Client: My target is the mitochondrial import inner membrane translocase subunit TIM50 from Ichthyophthirius multifiliis: MITEFRKYLSLIYRGLIYSTKCLRGPSDQYIQTKQVELQQPKKQTGNTLFLDLDETLIHSCSLNENPDVILKVGEINEPQFHIGFRIRPYCMDFLKALVEYWDIYIFTASSSTYSNAIINYLDPERKYINGILNRSNCMETKNGFFIKDLRIAKGKDLRKIILVDNLSHSFGFQIDNGIPILEWHHNKYDEELKHLTGYLIEASQVEDIRVFNRQKLKLQELIKNNINDL

The starting design is a 78-residue minibinder: MKKIKKLPNGELDLANDPQVKQAVKIILFMMGSSEDKDLTEEQKDAKVDKFIEENKDDLNDLFQELLEEDEEEEKKNQ

In silico complex, binder last:
């Protein structure tokens, strides 16, 4: 209990305090230059779910650390390299359960080559994942952090978007659209995606997901209680 | 994180700090099971008080660490 409490407090408090105290949001004009058209979802559920990749759904590791999967990546006329990774428990069950309620996309701070390789393995027919946003879609801060500003998703209603990420600064510009998840590396008994499945099904039923998420997670209240007046 | 009042023995007075209690309440019930759905606000507050008392030393270390990080963050932004 106290160990998990420490992890949650550290994850939420440090990342979101950094975002609110140290960052200024991009201009509307800059957002327009970053806007992208998401690949058309197959089911068009009306709700958009962005999922972080590394330490949220999978964890990359060296080949000598017993990865679940080893991929060979590279163009025919270029050097080839290997990606080893582990898959978080309930990852595929999570995607399968949520595809009826959410139009699912990956939003990662990793490179296009790396993320495409992993998603092509996990969902080769794109049964669950409609598309991938990568590092070029993020807003990089002076300190090298990547912010995932949801306003870049052209034509999507913020009332109907969730971003799940193990780095809480990722949703620092739309805190009520964010769900922090404990980072994952190797624990085969991790159940975070299982619990999140039920939460996201419930969230998919409301008119404004931000109101629901704010009331349930209370992230803004946690941040406000730690903001001092000058 | 605002300064937390210290007890005469030098430990943080966590049980009487509204900021600490609110943070504990938010995180504890974010971690909670479906069994916590039916609790009244008074029952939730009682669980928070119990959690703080049972974990006093660990929470003291944690909040002291957070206060030190806030001071270092302020210096970097000056």
């Amino acid at each position: 209990m106290i160990t998990e409490f420490r992890k949650y407090l550290s994850l939420i408090y440090r990342g979101l305090i950094y975002s609110t105290k140290c960052l200024r949001g991009p201009s509307d004009q800059y957002i327009q230059t970053k806007q992208v058209e998401l690949q058309q979802p197959k089911k068009q559920t009306g709700n958009t779910l962005f999922l972080d990749l590394d330490e949220t759904l999978i964890h990359s590791c060296s080949l000598n650390e017993n990865p679940d999967v080893i991929l060979k990546v590279g163009e025919i006329n270029e050097p080839q390299f290997h990606i080893g990774f582990r898959i978080r428990p309930y990852c595929m069950d999570f995607l399968k359960a949520l595809v009826e309620y959410w139009d699912i996309y990956i939003f990662t701070a990793s490179s296009s080559t790396y993320s495409n390789a992993i998603i092509n393995y996990l969902d080769p027919e794109r049964k669950y994942i409609n598309g991938i946003l990568n590092r070029s879609n993020c807003m990089e801060t002076k300190n090298g952090f990547f912010i995932k500003d949801l306003r870049i998703a052209k034509g999507k209603d913020l009332r109907k978007i969730i971003l799940v990420d193990n780095l809480s600064h990722s949703f620092g510009f739309q805190i009520d659209n964010g769900i922090p998840i404990l980072e994952w590396h190797h624990n085969k008994y991790d159940e975070e995606l299982k619990h999140l499945t039920g939460y996201l099904i419930e969230a998919s039923q409301v008119e404004d997901i931000r109101v629901f998420n704010r009331q349930k997670l209370k992230l803004q209240e946690l941040i406000k209680n730690n903001i001092n007046d000058l | 994180m605002k300064k937390i009042k210290k007890l005469p023995n030098g430990e943080l007075d966590l049980a009487n700090d509204p900021q600490v209690k609110q943070a504990v309440k938010i995180i504890l019930f974010m971690m909670g099971s479906s069994e916590d759905k039916d609790l009244t606000e008074e029952q939730k507050d009682a669980k928070v008080d119990k959690f703080i008392e049972e974990n006093k030393d660990d929470l003291n270390d944690l909040f002291q660490e957070l206060l030190e990080e806030d001071e270092e963050e302020e210096k970097k932004n000056q």

Where do they meet?

Consultant: The binder's first and third helices cover a hydrophobic patch formed by target Ile2, Phe5, Tyr8, Leu9, Ile12, Leu217 and Leu222. Charged target residues, including Arg6, Arg14, Lys218 and Glu221, border it. All structures and outcomes here are computed, with no measurements behind them.

Client: The first step is p.Met1Arg. This loop methionine rests on target Tyr13 and makes a backbone hydrogen bond to it. Is the new version a better binder?

Consultant: No, they're predicted to be on par. Arg1 leaves Tyr13 and only grazes target Asp229 and Leu230, suggesting the original contact is dispensable. The starting design stays.

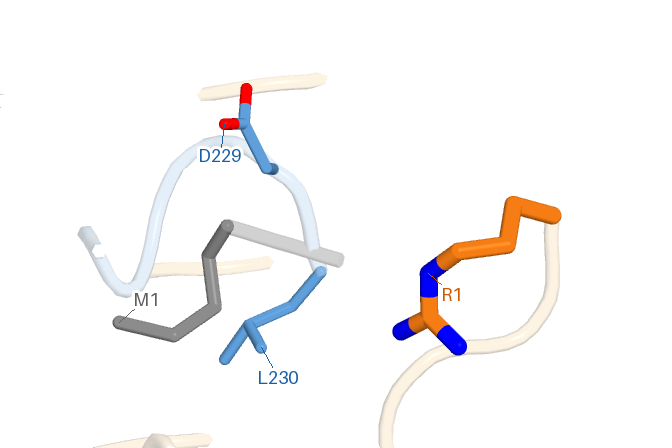
The p.Met1Arg edit near target Asp229 and Leu230, with the old side chain gray, the new one orange and target residues blue. Dashes in these pictures mark polar contacts in a single prediction; the discussion ignores those that don't recur across predictions.

Client: What does p.Leu59Trp do? This third-helix leucine sits against target Ile2 and Phe5.

Consultant: Decline, and a large one in the prediction. No reliable pose emerges, so the new contacts are unknown. Tryptophan may be too bulky for the space leucine fills.

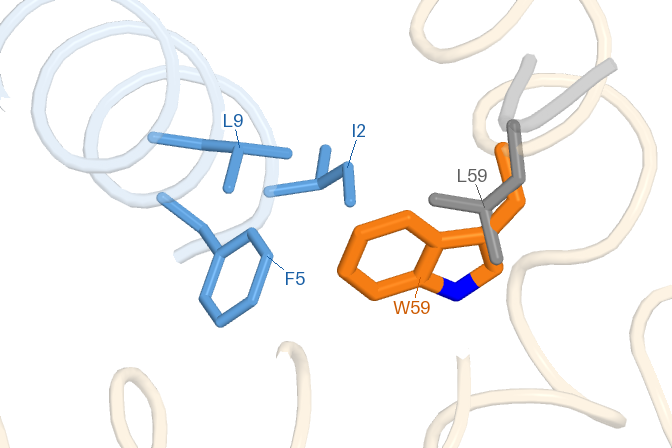
The p.Leu59Trp edit with target Ile2, Phe5 and Leu9.

Client: Binder Met1 touches target Tyr13, while Glu65 in the third helix forms salt bridges with target Arg6 and Arg14. Would switching to p.Met1Lys/p.Glu65Ala improve our hit?

Consultant: No, it's modelled as a lateral change. Lys1 pairs with target Asp229, Ala65 makes no lasting contact, and some packing appears elsewhere. The gains may offset the losses, or those bridges may matter little.

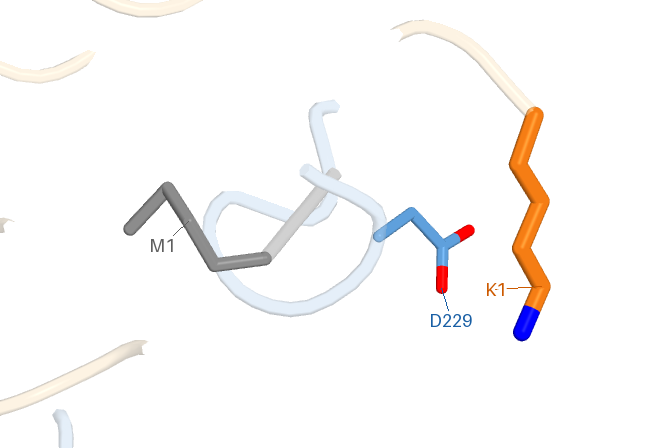
The p.Met1Lys edit with target Asp229.

Client: In the first helix, Gln19 brushes target Asn225 and Val24 lies against target Phe5. Does p.Gln19Arg/p.Val24Ile make a better binder?

Consultant: No, the predictions are about level. Arg19 reaches target Leu230 and Ile24 stays on Phe5, while binder Met1 loses its hydrogen bond. Position 24 apparently tolerates a little more bulk.

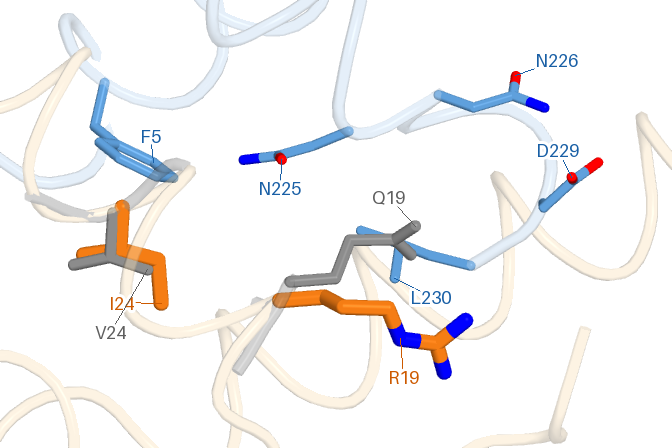
The p.Gln19Arg/p.Val24Ile edits with target Phe5, Asn225, Asn226, Asp229 and Leu230.

Client: What is your word for p.Val24Phe, at that same contact with target Phe5?

Consultant: Decline, as computed. The binder cannot be placed with confidence. Since valine and isoleucine both fit, the likely trouble is the larger, rigid ring.

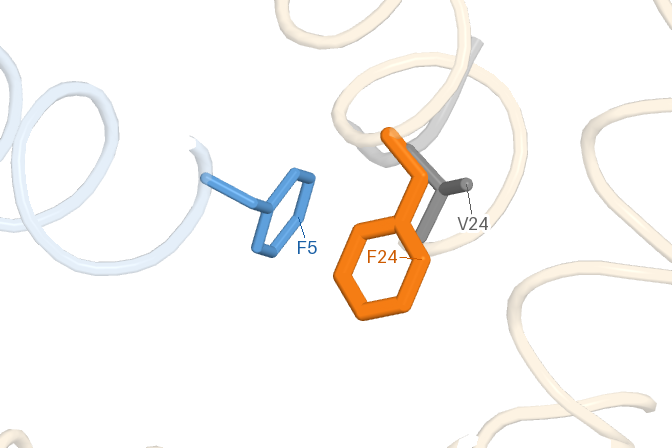
The p.Val24Phe edit with target Phe5.

Client: Would p.Met1Leu, replacing the methionine on target Tyr13, improve our hit?

Consultant: No, expect a lateral change. Leu1 still leans on Tyr13, without the hydrogen bond, and binder Glu65 loses its bridge to target Arg14. Position 1 seems indifferent among the residues tried. The starting design remains the best design so far.

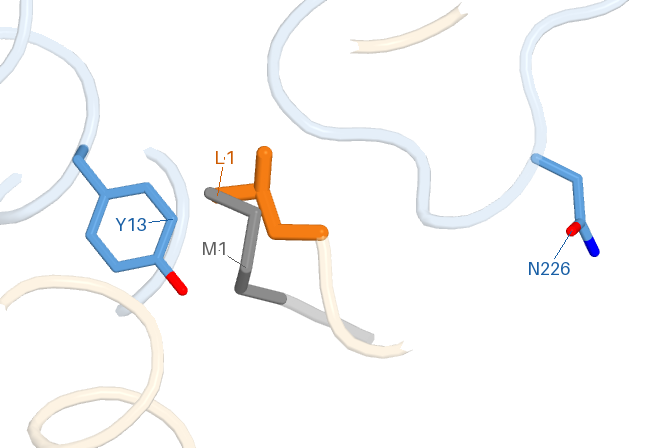
The p.Met1Leu edit with target Tyr13 and Asn226.

Client: Met30, in the first helix, nestles among target Tyr8, Ile12 and Leu217. Is the p.Met30Leu version a better binder?

Consultant: Yes, it's predicted to be better, and it is carried forward. Leu30 keeps Tyr8 and Leu217, while binder Phe29 gains contact with target Tyr199 and Leu217. The shorter, less flexible leucine may help this stretch settle, outweighing the loss of the Ile12 contact and of binder Glu65's bridge to target Arg14.

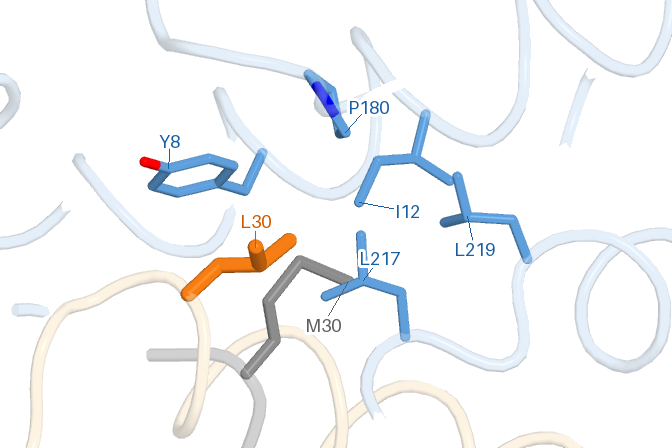
The p.Met30Leu edit with target Tyr8, Ile12, Pro180, Leu217 and Leu219.

Client: Give me a verdict on p.Ala23Ile/p.Leu62Glu. First-helix Ala23 scarcely reaches target Leu9 and Leu222, and third-helix Leu62 lies against target Phe5 and Arg6.

Consultant: Improvement, by prediction, so both edits are kept. Ile23 meets Leu222, and Glu62 forms a salt bridge with Arg6. Binder Asp58 also pairs with Arg6, while Glu65 switches to target Arg14. Fuller hydrophobic packing and better charge pairing are both plausible, but neither edit can be credited alone.

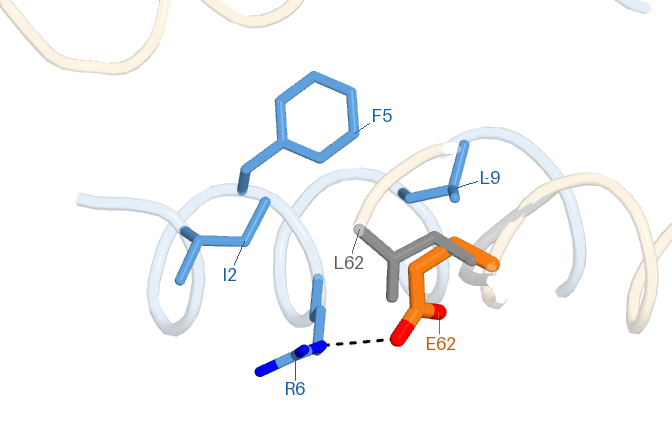
The p.Leu62Glu edit with target Ile2, Phe5, Arg6 and Leu9.

Client: Third-helix Leu66 touches target Leu9, Tyr13 and Arg14. Would swapping the best design so far for its p.Leu66Phe variant help?

Consultant: No, that's a predicted setback. Phe66 retains Leu9 and Tyr13 but loses Arg14, which also loses its bridge to binder Glu65. The ring may displace the arginine from a favorable position.

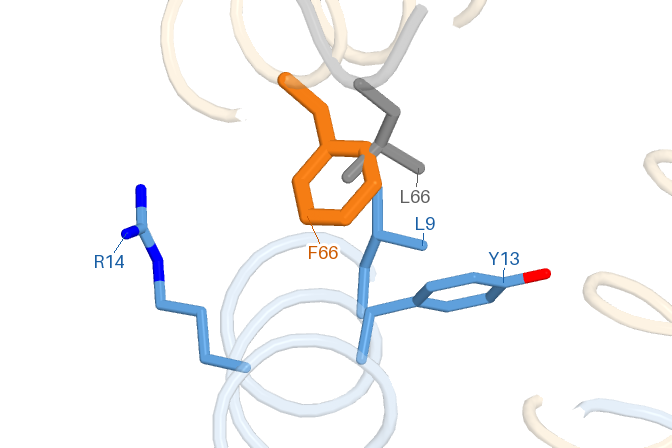
The p.Leu66Phe edit with target Leu9, Tyr13 and Arg14.

Client: Binder Gln19 now rests on target Ile227. Does p.Gln19Leu give a better binder?

Consultant: No, they're computed to be on par, so glutamine stays. Leu19 only skims target Leu222 and Asn225. This position is probably too peripheral to bury much of a hydrophobic side chain.

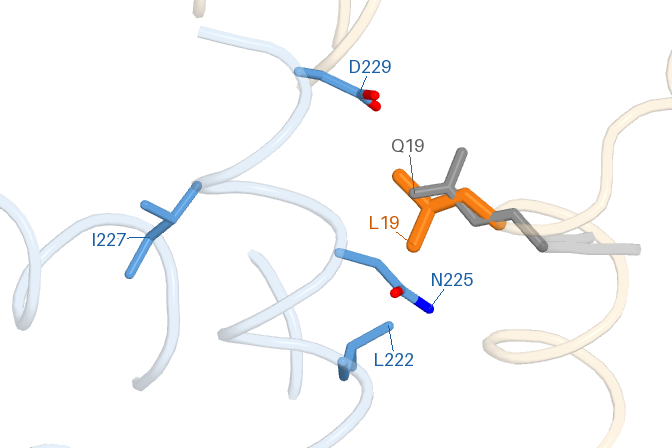
The p.Gln19Leu edit with target Leu222, Asn225, Ile227 and Asp229.

Client: And p.Gln22Leu? This first-helix glutamine currently makes only glancing contact with target Lys218 and Glu221.

Consultant: Improvement, according to the prediction, and it is kept. Leu22 lies against Lys218, Glu221 and target Leu222. Lysine and glutamate have hydrocarbon stems beneath their charged tips, so leucine can plausibly extend the hydrophobic interface over them.

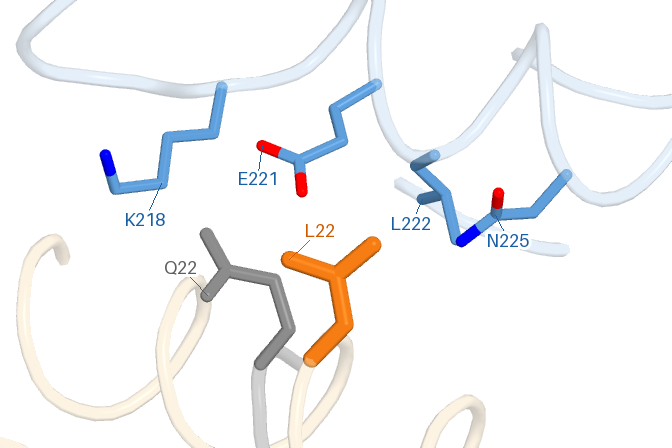
The p.Gln22Leu edit with target Lys218, Glu221, Leu222 and Asn225.

Client: Would p.Leu22Asn/p.Ile27Phe improve our hit? Binder Leu22 has those contacts, and Ile27, on the same helix, sits among target Phe5, Tyr8, Leu9 and Ile12.

Consultant: No, it's modelled as a large setback. The binder shifts, Asn22 keeps only target Lys218, and Phe27 meets target Met1, Glu4, Phe5 and Tyr8. The ring may not fit isoleucine's place, and asparagine offers less nonpolar surface, but their effects cannot be separated.

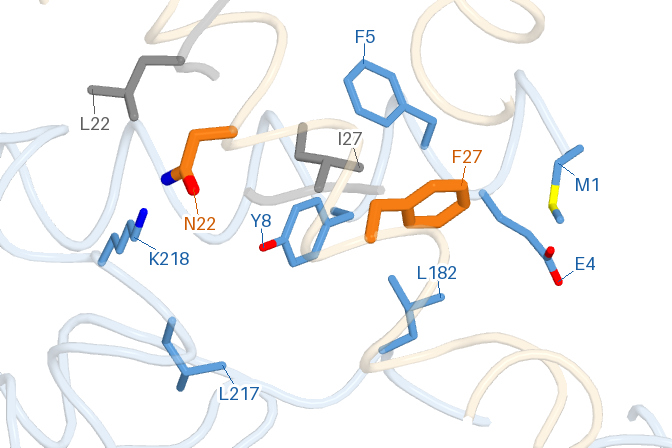
The p.Leu22Asn/p.Ile27Phe edits with target Met1, Glu4, Phe5, Tyr8, Leu182, Leu217 and Lys218.

Client: Asp38, in the second helix, has no consistent contact with the target. Is the p.Asp38Lys version better than the best design so far?

Consultant: Yes, it's expected to bind better, and it is carried forward. Lys38 merely brushes target Glu202, which hardly explains the result. Elsewhere, binder Lys37 meets target Tyr199, and binder Asp70 gains a backbone hydrogen bond to target Tyr18 and a salt bridge with target Lys21. Reversing the charge near Glu202 may ease repulsion.

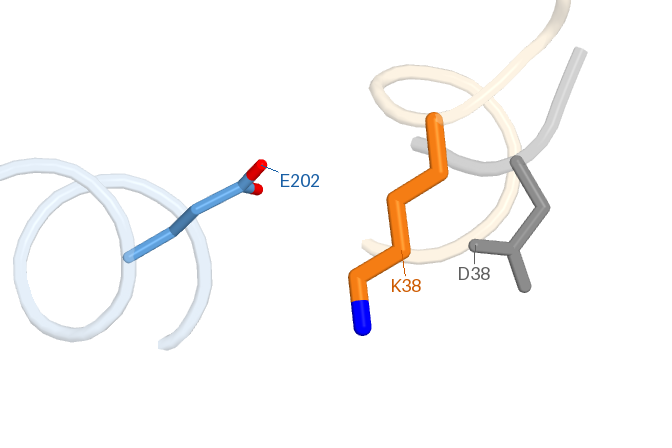
The p.Asp38Lys edit with target Glu202.

Client: What verdict describes p.Leu22Gln? It restores glutamine where leucine covers target Lys218, Glu221 and Leu222.

Consultant: Decline, in predicted binding. Gln22 touches them only lightly, and binder Lys25 and Glu41 lose their contacts with Lys218, including Glu41's salt bridge. This isolated reversal supports the idea that position 22 needs nonpolar packing.

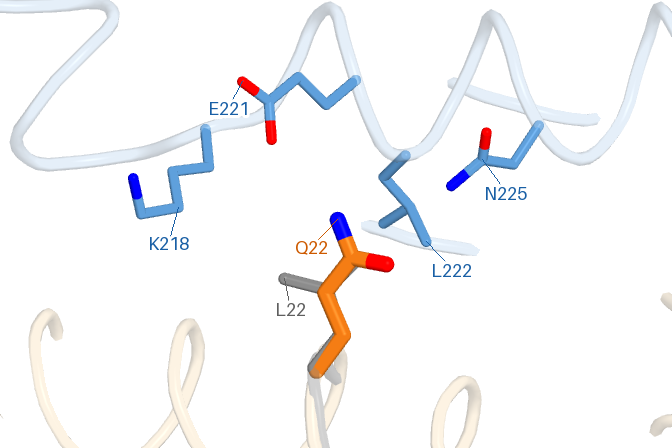
The p.Leu22Gln edit with target Lys218, Glu221, Leu222 and Asn225.

Client: First-helix Phe29 contacts target Tyr199, Lys216 and Leu217, and third-helix Phe51 contacts target Met1 and Phe5. Would moving to p.Phe29Glu/p.Phe51Tyr help?

Consultant: No, the prediction is a setback. Glu29 just grazes Lys216, whereas Tyr51 keeps both partners. Losing the ring at 29 is the more visible explanation, though the added hydroxyl at 51 could contribute.

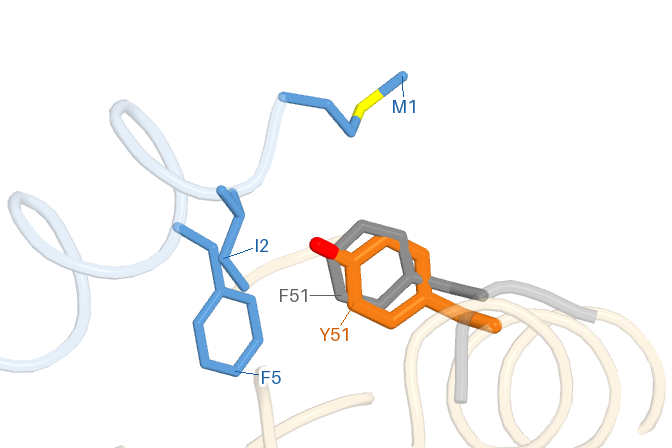
The p.Phe51Tyr edit with target Met1, Ile2 and Phe5.

Client: Binder Leu30 now sits against target Tyr8 and Pro180, with a backbone hydrogen bond to Tyr8. Does p.Leu30Glu make a better binder?

Consultant: No, it's predicted to be far poorer. The binder changes position, and Glu30 makes only faint contact with target Lys216 and Leu217. Burying a charge is probably too costly in a spot that accepts methionine and leucine.

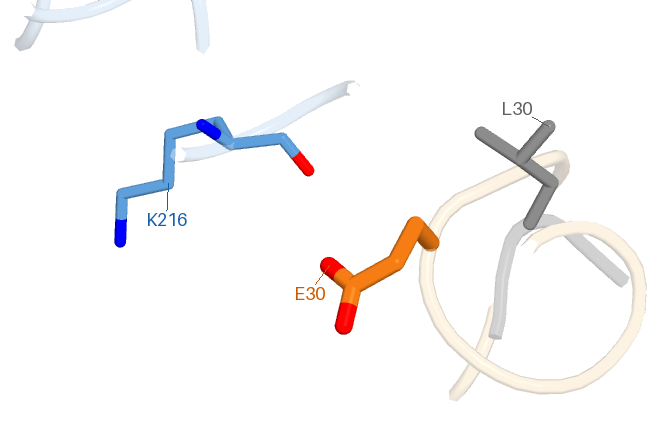
The p.Leu30Glu edit with target Lys216.

Client: Which design comes out best overall?

Consultant: The one carrying p.Gln22Leu/p.Ala23Ile/p.Met30Leu/p.Asp38Lys/p.Leu62Glu. It is predicted to bind far better than the start, with a confidently modelled interface. Its sequence is: MKKIKKLPNGELDLANDPQVKLIVKIILFLMGSSEDKKLTEEQKDAKVDKFIEENKDDLNDEFQELLEEDEEEEKKNQ

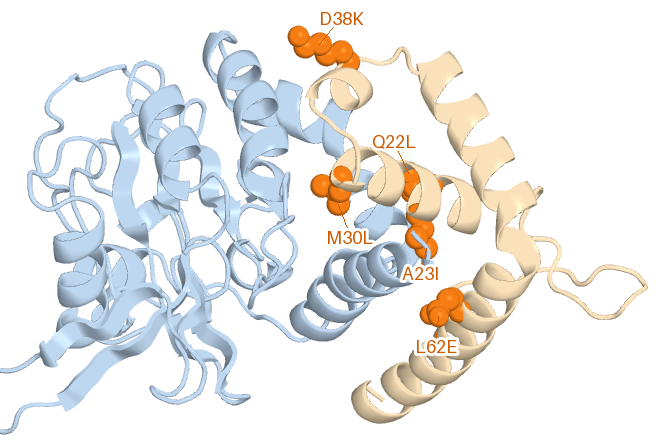
The whole final complex, with the target pale blue, the binder pale orange and side chains that differ from the start as orange spheres.

Client: So what does this target want from a binder?

Consultant: The predictions favor a core of medium-sized aliphatic side chains. Binder Leu22, Ile23 and Ile26 cover the area around target Leu222, while binder Val24, Ile27, Leu30, Leu59 and Leu66 follow the target helix from Ile2 to Arg14. Binder Phe29 adds an aromatic contact with target Tyr199 and Leu217 that looks worth preserving.

Around that core, they favor complementary charges: acidic binder residues at 62, 69 and 70 facing target Arg6, Arg14 and Lys21, and lysine at 38 near target Glu202. The support for binder Ile23 and Glu62 comes only as a pair, and the edits tried at binder positions 1 and 19 make little difference.

They disfavor bulky aromatic replacements at binder positions 24, 59 and 66, and possibly 27. They also argue against a polar amide at 22, and against glutamate at 30 and probably 29, where nonpolar surface appears to suit the target best.